User: The target is a bacterial DUF433 domain-containing protein: MTTTIDIGTLIVKTPDTCGGRPRIANRRLSVQQIAVLYTREKLSPEEIKEEYDGLTLAEVHAALAYYYANTEQIETYLAQEKAEYDRAVAEYRKNQQL

The starting nanobody, numbered sequentially, is: DVQLVESGGGLVQPGGSLRLSCVASGFTIKYYGTGWVRQAPGKGLEWVSEILYYGLPLYADSVKGRFAISRDNAKNTLYLQMNRLKPEDTAVYYCARGEGGLDYIDYAGQGTQVTVSS

In silico complex, binder last:
Amino acid sequence: MTTTIDIGTLIVKTPDTCGGRPRIANRRLSVQQIAVLYTREKLSPEEIKEEYDGLTLAEVHAALAYYYANTEQIETYLAQEKAEYDRAVAEYRKNQQL
Amino acid sequence: DVQLVESGGGLVQPGGSLRLSCVASGFTIKYYGTGWVRQAPGKGLEWVSEILYYGLPLYADSVKGRFAISRDNAKNTLYLQMNRLKPEDTAVYYCARGEGGLDYIDYAGQGTQVTVSS
């Protein structure tokens, strides 16, 4: 049987201390990063593909499909990261001369 | 071509401060994890600090509270403010890039020497 790519295999979760975020298989490029480029930076799928050597349109579209199928989860991750970022900056400025 | 150029190293007394800069070309800095690794004499590479693509700063425990990483996306430039420097911070500091972070570095600069000595 000729192997057809199962598009579900294009997105994997990477083990880490935080429970893993969805990423492109065999890369360190997360679904949420691609979602930010598309939804906030307004890059086209082709522009996203061109930014990263070896990235395919199939992988970009798989990440976007994952995002739209799981929008609440991914947007929660993004909101948590922004809150963590804002708190980390405030704490650093309090402890350092900046 | 991808290029990272560090500057701002030097000799400083314990307790002093330095600000490192890293000018990036050939890629858009805000779309990658970027940050700093260092190599002390006779030692391996040590991860120091990084900014993930969304701007979240991360620090090694040994520098947390003393170092501040930042970037200027308009200048495609990464910074490391190093305060309250200790002799054990002496190392060559490298600016580095990875897609999702520095656990997988695909490009690094030539490094800038930081020496903390009385």

Advisor: All structures and outcomes here are computed predictions, with nothing measured in a lab.

User: True or false: E99W strengthens binding to the target.

Advisor: False; predicted binding gets far weaker. The binder's Glu99 forms a salt bridge with target Arg27 and rests against Arg28. With tryptophan, no reliable pose emerges, probably because this basic loop suits a negative charge better than a bulky neutral ring.

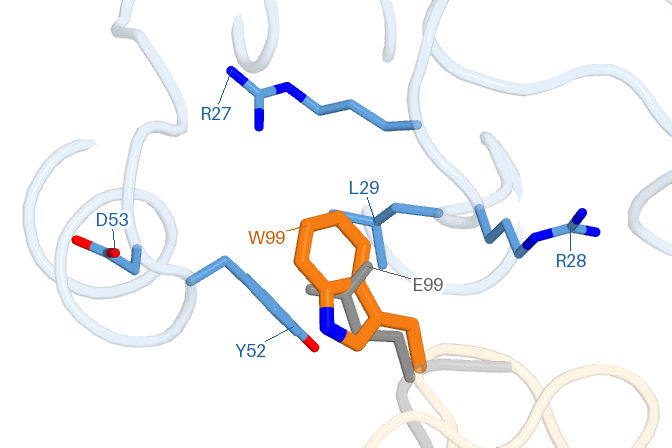
E99W, with the old side chain gray, the new one orange, and target residues including Arg27 and Arg28 blue. In every panel, a dashed line is a polar contact in that particular model; the text goes by what most predictions agree on, which may be fewer bonds.

User: If I introduce G55M/E99Y, what happens to binding?

Advisor: Predicted binding decreases sharply. The binder's Gly55 only grazes target Tyr85, while replacing Glu99 again removes the charge paired with target Arg27. The variant cannot be placed with confidence, and either mutation could be responsible.

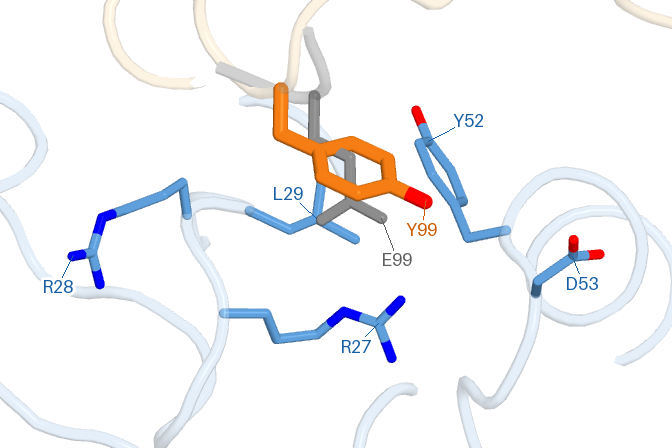
E99Y beside target Arg27, Arg28 and Leu29.

User: Does Y31P show enhanced affinity over the best design so far?

Advisor: No, predicted affinity is greatly diminished, so the starting design stays. In CDR1, Tyr31 lies against target Leu37, Glu41, Leu43 and Glu51, and its backbone hydrogen-bonds to Gln33 and Tyr52. Proline gives no dependable pose, plausibly because it removes the aromatic ring and constrains that backbone.

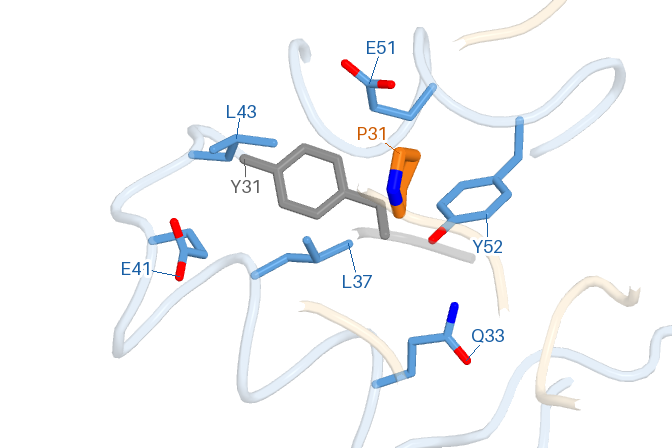
Y31P among target Gln33, Leu37, Leu43 and Tyr52.

User: True or false: Y32W strengthens binding.

Advisor: True, predicted binding improves greatly, and the mutation is kept. Tyr32 in CDR1 sits against target Glu51 and Tyr52 and hydrogen-bonds to the Glu51 backbone. Tryptophan keeps both neighbors and also bonds to Glu51, so its larger ring may fill the site better. In CDR2, Tyr53 gains packing and a hydrogen bond with target Glu81, and Tyr54 gains a hydrogen bond to target Glu84.

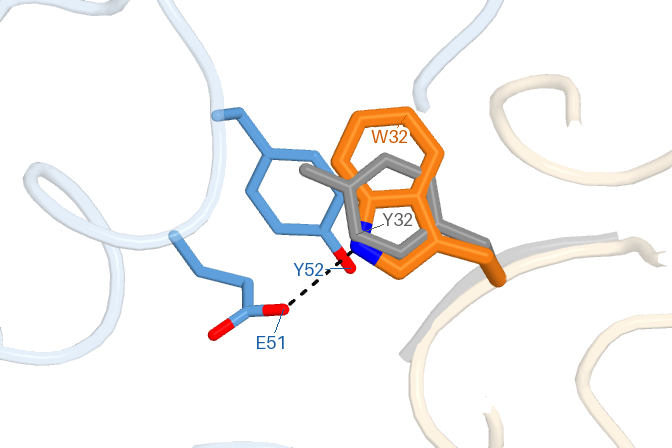
Y32W next to target Glu51 and Tyr52.

User: What happens to binding if I add G33A?

Advisor: Predicted binding increases, making Y32W/G33A the best design so far. Neither glycine nor alanine at this CDR1 position touches the target consistently, so contacts do not explain the gain. Alanine may steady the loop.

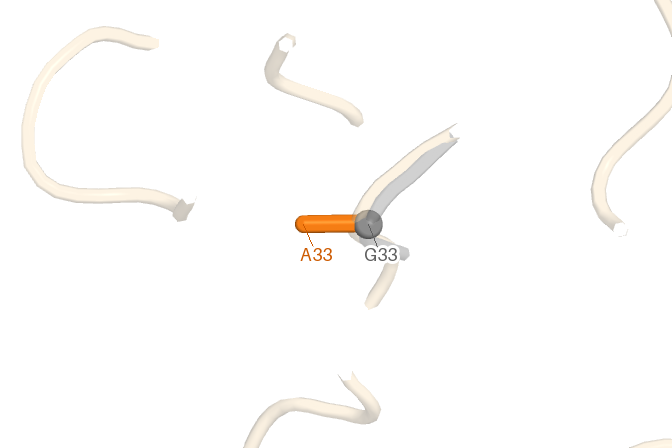
G33A, with no target residue close enough to draw.

User: Does the Y54N candidate show enhanced affinity?

Advisor: No, predicted affinity is diminished. The binder's Tyr54 leans on target Glu81 and hydrogen-bonds to Glu84, whereas asparagine just bonds to Glu81. New contacts from binder Leu56 to target Tyr85 and from binder Glu99 to target Gln33 apparently cannot replace the ring's reach along this helix.

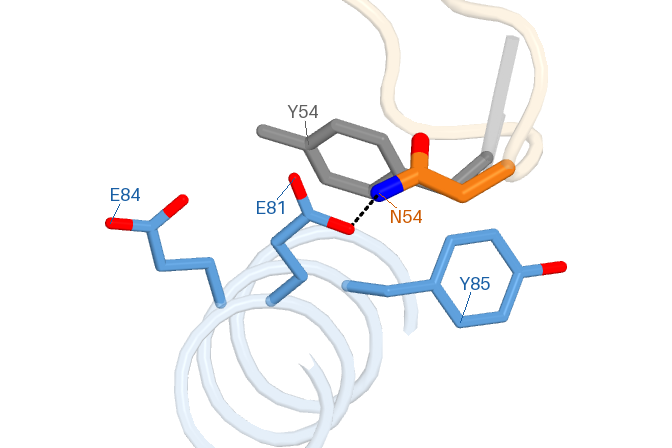
Y54N near target Glu81, Glu84 and Tyr85.

User: True or false: G100W/Y104N strengthens binding.

Advisor: False; predicted binding gets weaker. The binder's Gly100 shares a backbone hydrogen bond with target Arg28, while tryptophan instead covers Cys18, Arg21 and Ser30. Binder Asn104 still meets Arg28, as the tyrosine does. Contacts appear with target Leu29 and Gln32, but binder Trp32 and Tyr53 lose their packing against target Glu51 and Glu81, respectively. The two mutations' effects cannot be separated.

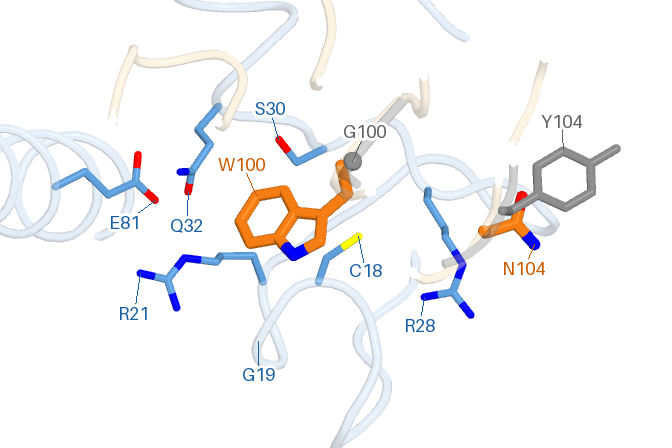
G100W/Y104N with target Cys18, Arg21, Arg28 and Ser30.

User: Suppose I introduce T28N/Y31D. What happens to binding?

Advisor: Predicted binding falls steeply. The backbone of binder Thr28 hydrogen-bonds to target Glu51, and the variant has no reliable pose. Binder Asp31 would put a negative charge near target Glu41 and Glu51 and offer little to Leu37 and Leu43. That is a plausible cause, though T28N may contribute.

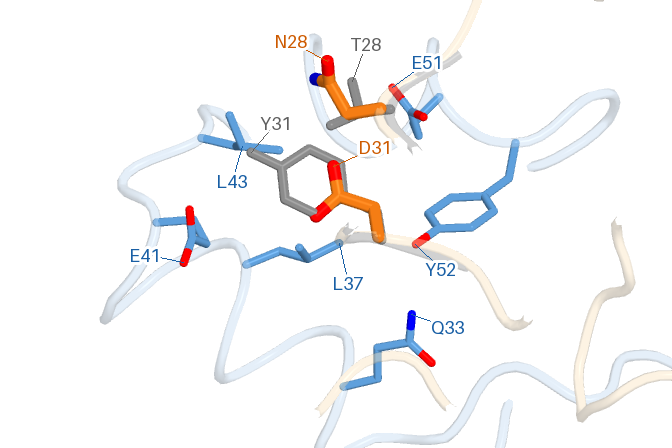
T28N/Y31D laid onto the earlier design's pose, near target Leu37, Glu41, Leu43 and Glu51.

User: Does Y53F enhance affinity over the best design so far?

Advisor: No, modelled affinity is diminished. The binder's Tyr53 touches target Gln33 and Glu81, hydrogen-bonding to the latter. Lacking the hydroxyl, phenylalanine settles against Gln33, Val36 and Leu37. CDR2 gains further contacts with target Val36 and Tyr85, but its Tyr54 lets go of Glu81 and Glu84, which may be the greater cost.

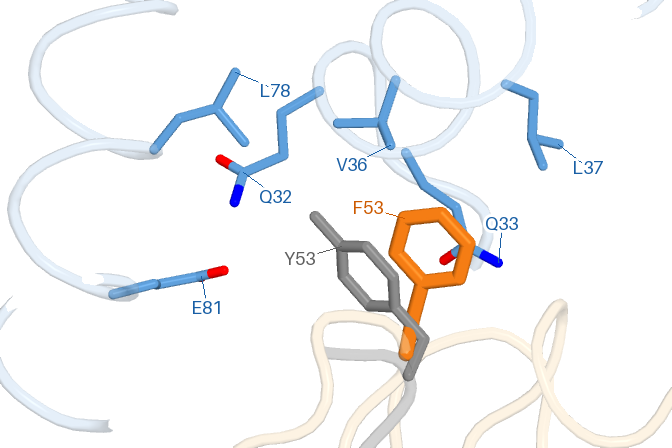
Y53F amid target Gln33, Val36, Leu37 and Glu81.

User: True or false: Y53L/G100W strengthens binding.

Advisor: True, predicted binding improves, and both mutations carry forward. Binder Leu53 keeps the contact with target Gln33 but gives up Glu81. Binder Trp100 trades glycine's backbone bond for packing across target Cys18, Arg21, Arg28 and Ser30. The binder's Tyr54 also gains packing with target Glu84, and Glu99 engages target Leu29, although Trp32 loses its packing with Glu51. Since G100W also appears in a losing pair, its partner seems to matter, and neither mutation earns the credit alone.

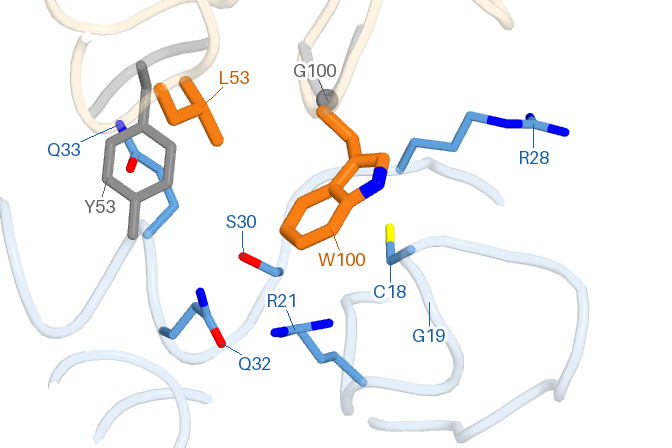
Y53L/G100W with target Cys18, Arg21, Arg28, Ser30 and Gln33.

User: What happens to binding with Y54R?

Advisor: Predicted binding decreases. Arginine might seem suited to target Glu81 and Glu84, yet it forms no salt bridge. It touches Glu81 and hydrogen-bonds to target Gln33, abandoning tyrosine's contacts with Glu84. As with asparagine, losing Glu84 may explain the drop.

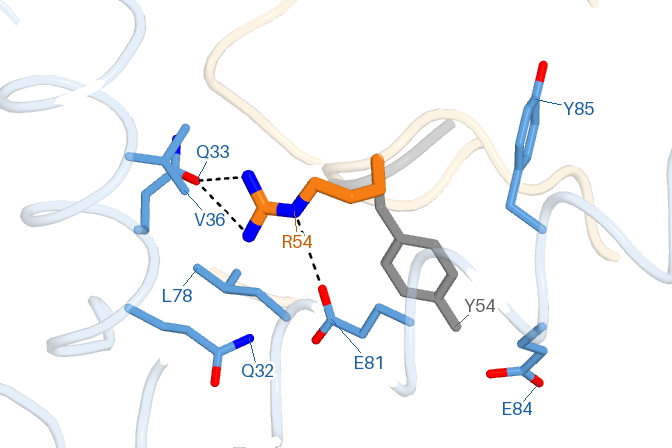
Y54R near target Gln33, Glu81 and Glu84.

User: Does the L53H/Y104G candidate show enhanced affinity?

Advisor: No, predicted affinity is much diminished. Binder His53 meets target Gln33 as leucine does, but Gly104 hardly reaches target Arg28, which the tyrosine lies against. Binder Tyr54 also loses packing with target Glu84. Uncovering Arg28 could be costly, as could the more polar histidine.

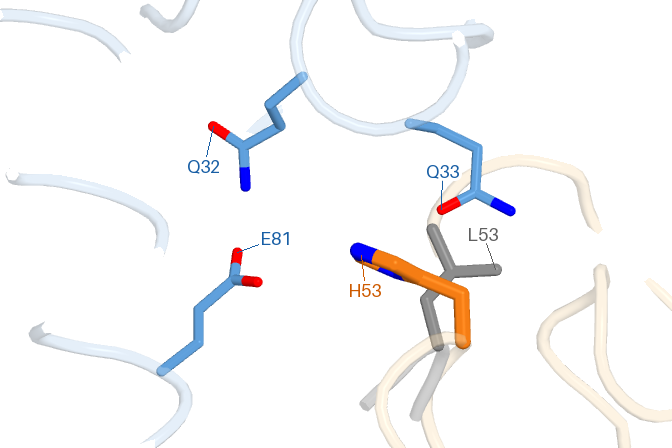
L53H beside target Gln32, Gln33 and Glu81.

User: True or false: G55F strengthens binding.

Advisor: False; computed binding gets far weaker. Gly55 in CDR2 only brushes target Tyr85. Phenylalanine presses against target Glu81, while binder Tyr54 loses its hold on both Glu81 and Glu84. The new ring seems to displace a more useful one, and the loop may also need glycine's flexibility.

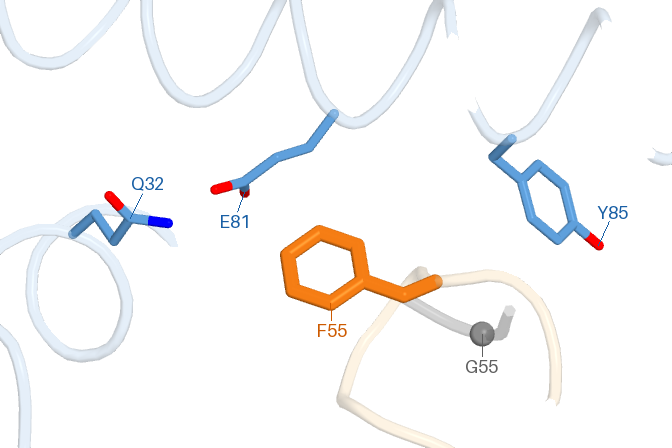
G55F with target Gln32, Glu81 and Tyr85.

User: If I introduce Y54I/G55T, what happens to binding?

Advisor: Predicted binding decreases greatly. Binder Thr55 makes firmer contact with target Tyr85 than glycine does, but Ile54 merely skims that residue and loses tyrosine's contacts with Glu81 and Glu84. Binder Leu56 also leaves Glu84. This fits a need for Tyr54, for Gly55, or for both.

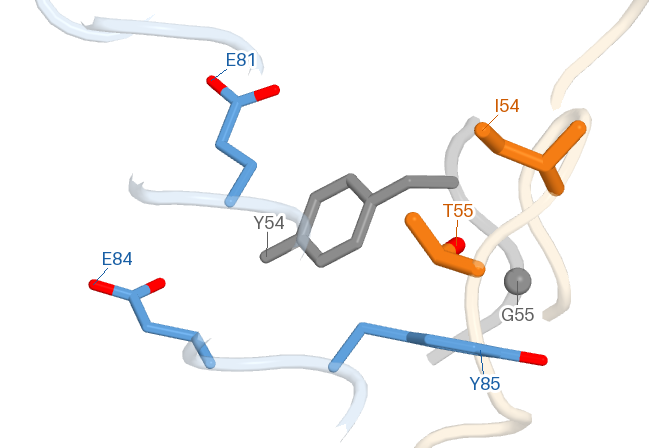
Y54I/G55T alongside target Glu81, Glu84 and Tyr85.

User: Does F27K/E99W enhance affinity over the best design so far?

Advisor: No, expected affinity is far lower. Phe27 in CDR1 scarcely contacts target Glu51. Binder Glu99, however, now pairs with target Arg27, hydrogen-bonds to the backbones of Arg28 and Leu29, and nestles against both and Tyr52. The variant has no trustworthy pose, echoing E99W alone, though F27K may add harm.

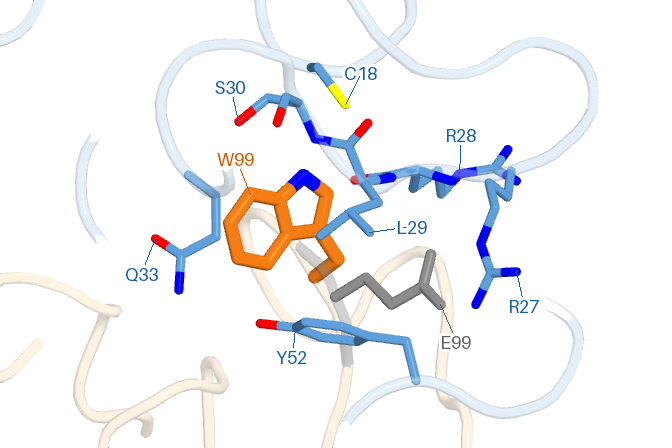
E99W laid onto the earlier design's pose, near target Arg27, Arg28, Leu29 and Tyr52.

User: True or false: Y54N/W100E strengthens binding.

Advisor: False; predicted binding gets much weaker. Binder Glu100 retains much of tryptophan's packing, forms a salt bridge with target Arg21 and hydrogen-bonds to Ser30. Yet binder Glu99 loses packing with target Arg28 and Leu29, and Asn54 bonds to the target's Glu81 backbone while losing Glu84. Y54N is already unfavorable alone in an earlier design, so the share due to W100E is uncertain.

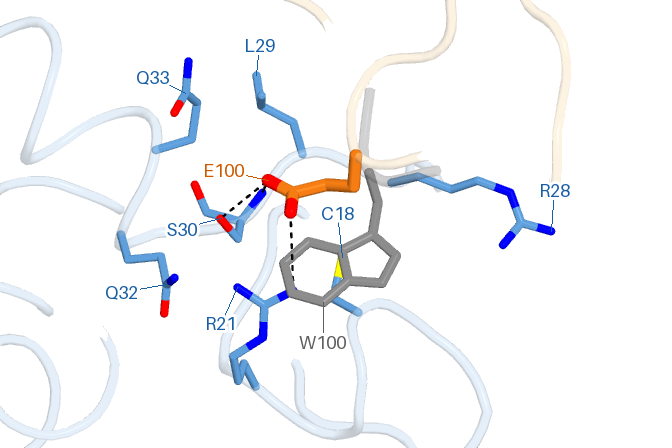
W100E among target Cys18, Arg21, Arg28 and Ser30.

User: Which design is best overall, and what does this target want from a binder?

Advisor: The best is Y32W/G33A/Y53L/G100W, predicted to bind far better than the start: DVQLVESGGGLVQPGGSLRLSCVASGFTIKYWATGWVRQAPGKGLEWVSEILLYGLPLYADSVKGRFAISRDNAKNTLYLQMNRLKPEDTAVYYCARGEWGLDYIDYAGQGTQVTVSS

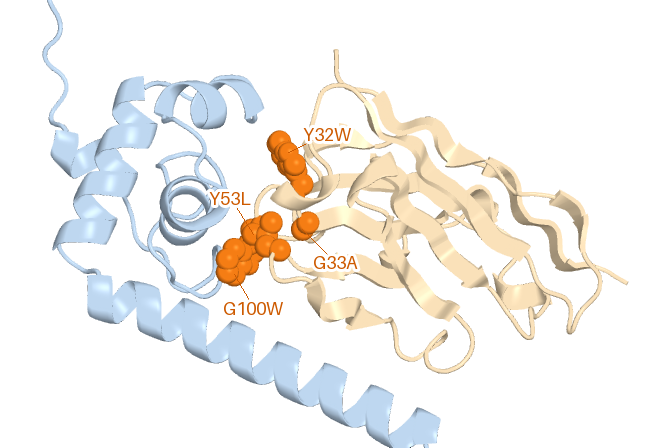
The whole final complex, with the target pale blue, the binder pale orange and the mutated side chains as orange spheres.

The predictions favor three anchors. In CDR1, they favor aromatic Tyr31 and Trp32 against the target surface around Leu37, Glu51 and Tyr52, followed by a small alanine at 33. Binder Lys30 pairs with target Glu41, though no candidate tests it.

In CDR2, they favor Tyr54 spanning target Glu81 and Glu84, with glycine beside it at 55.

At the target's arginine-rich loop, they favor acidic Glu99 facing Arg27, with Tyr104 retained against Arg28. A broad tryptophan at binder position 100 is favored when paired with leucine at 53.

They argue against aromatics at binder position 99, loss of the rings at 31 and 54, and bulk at 55. New contacts, even a salt bridge, tend not to compensate when one of these anchors is disturbed.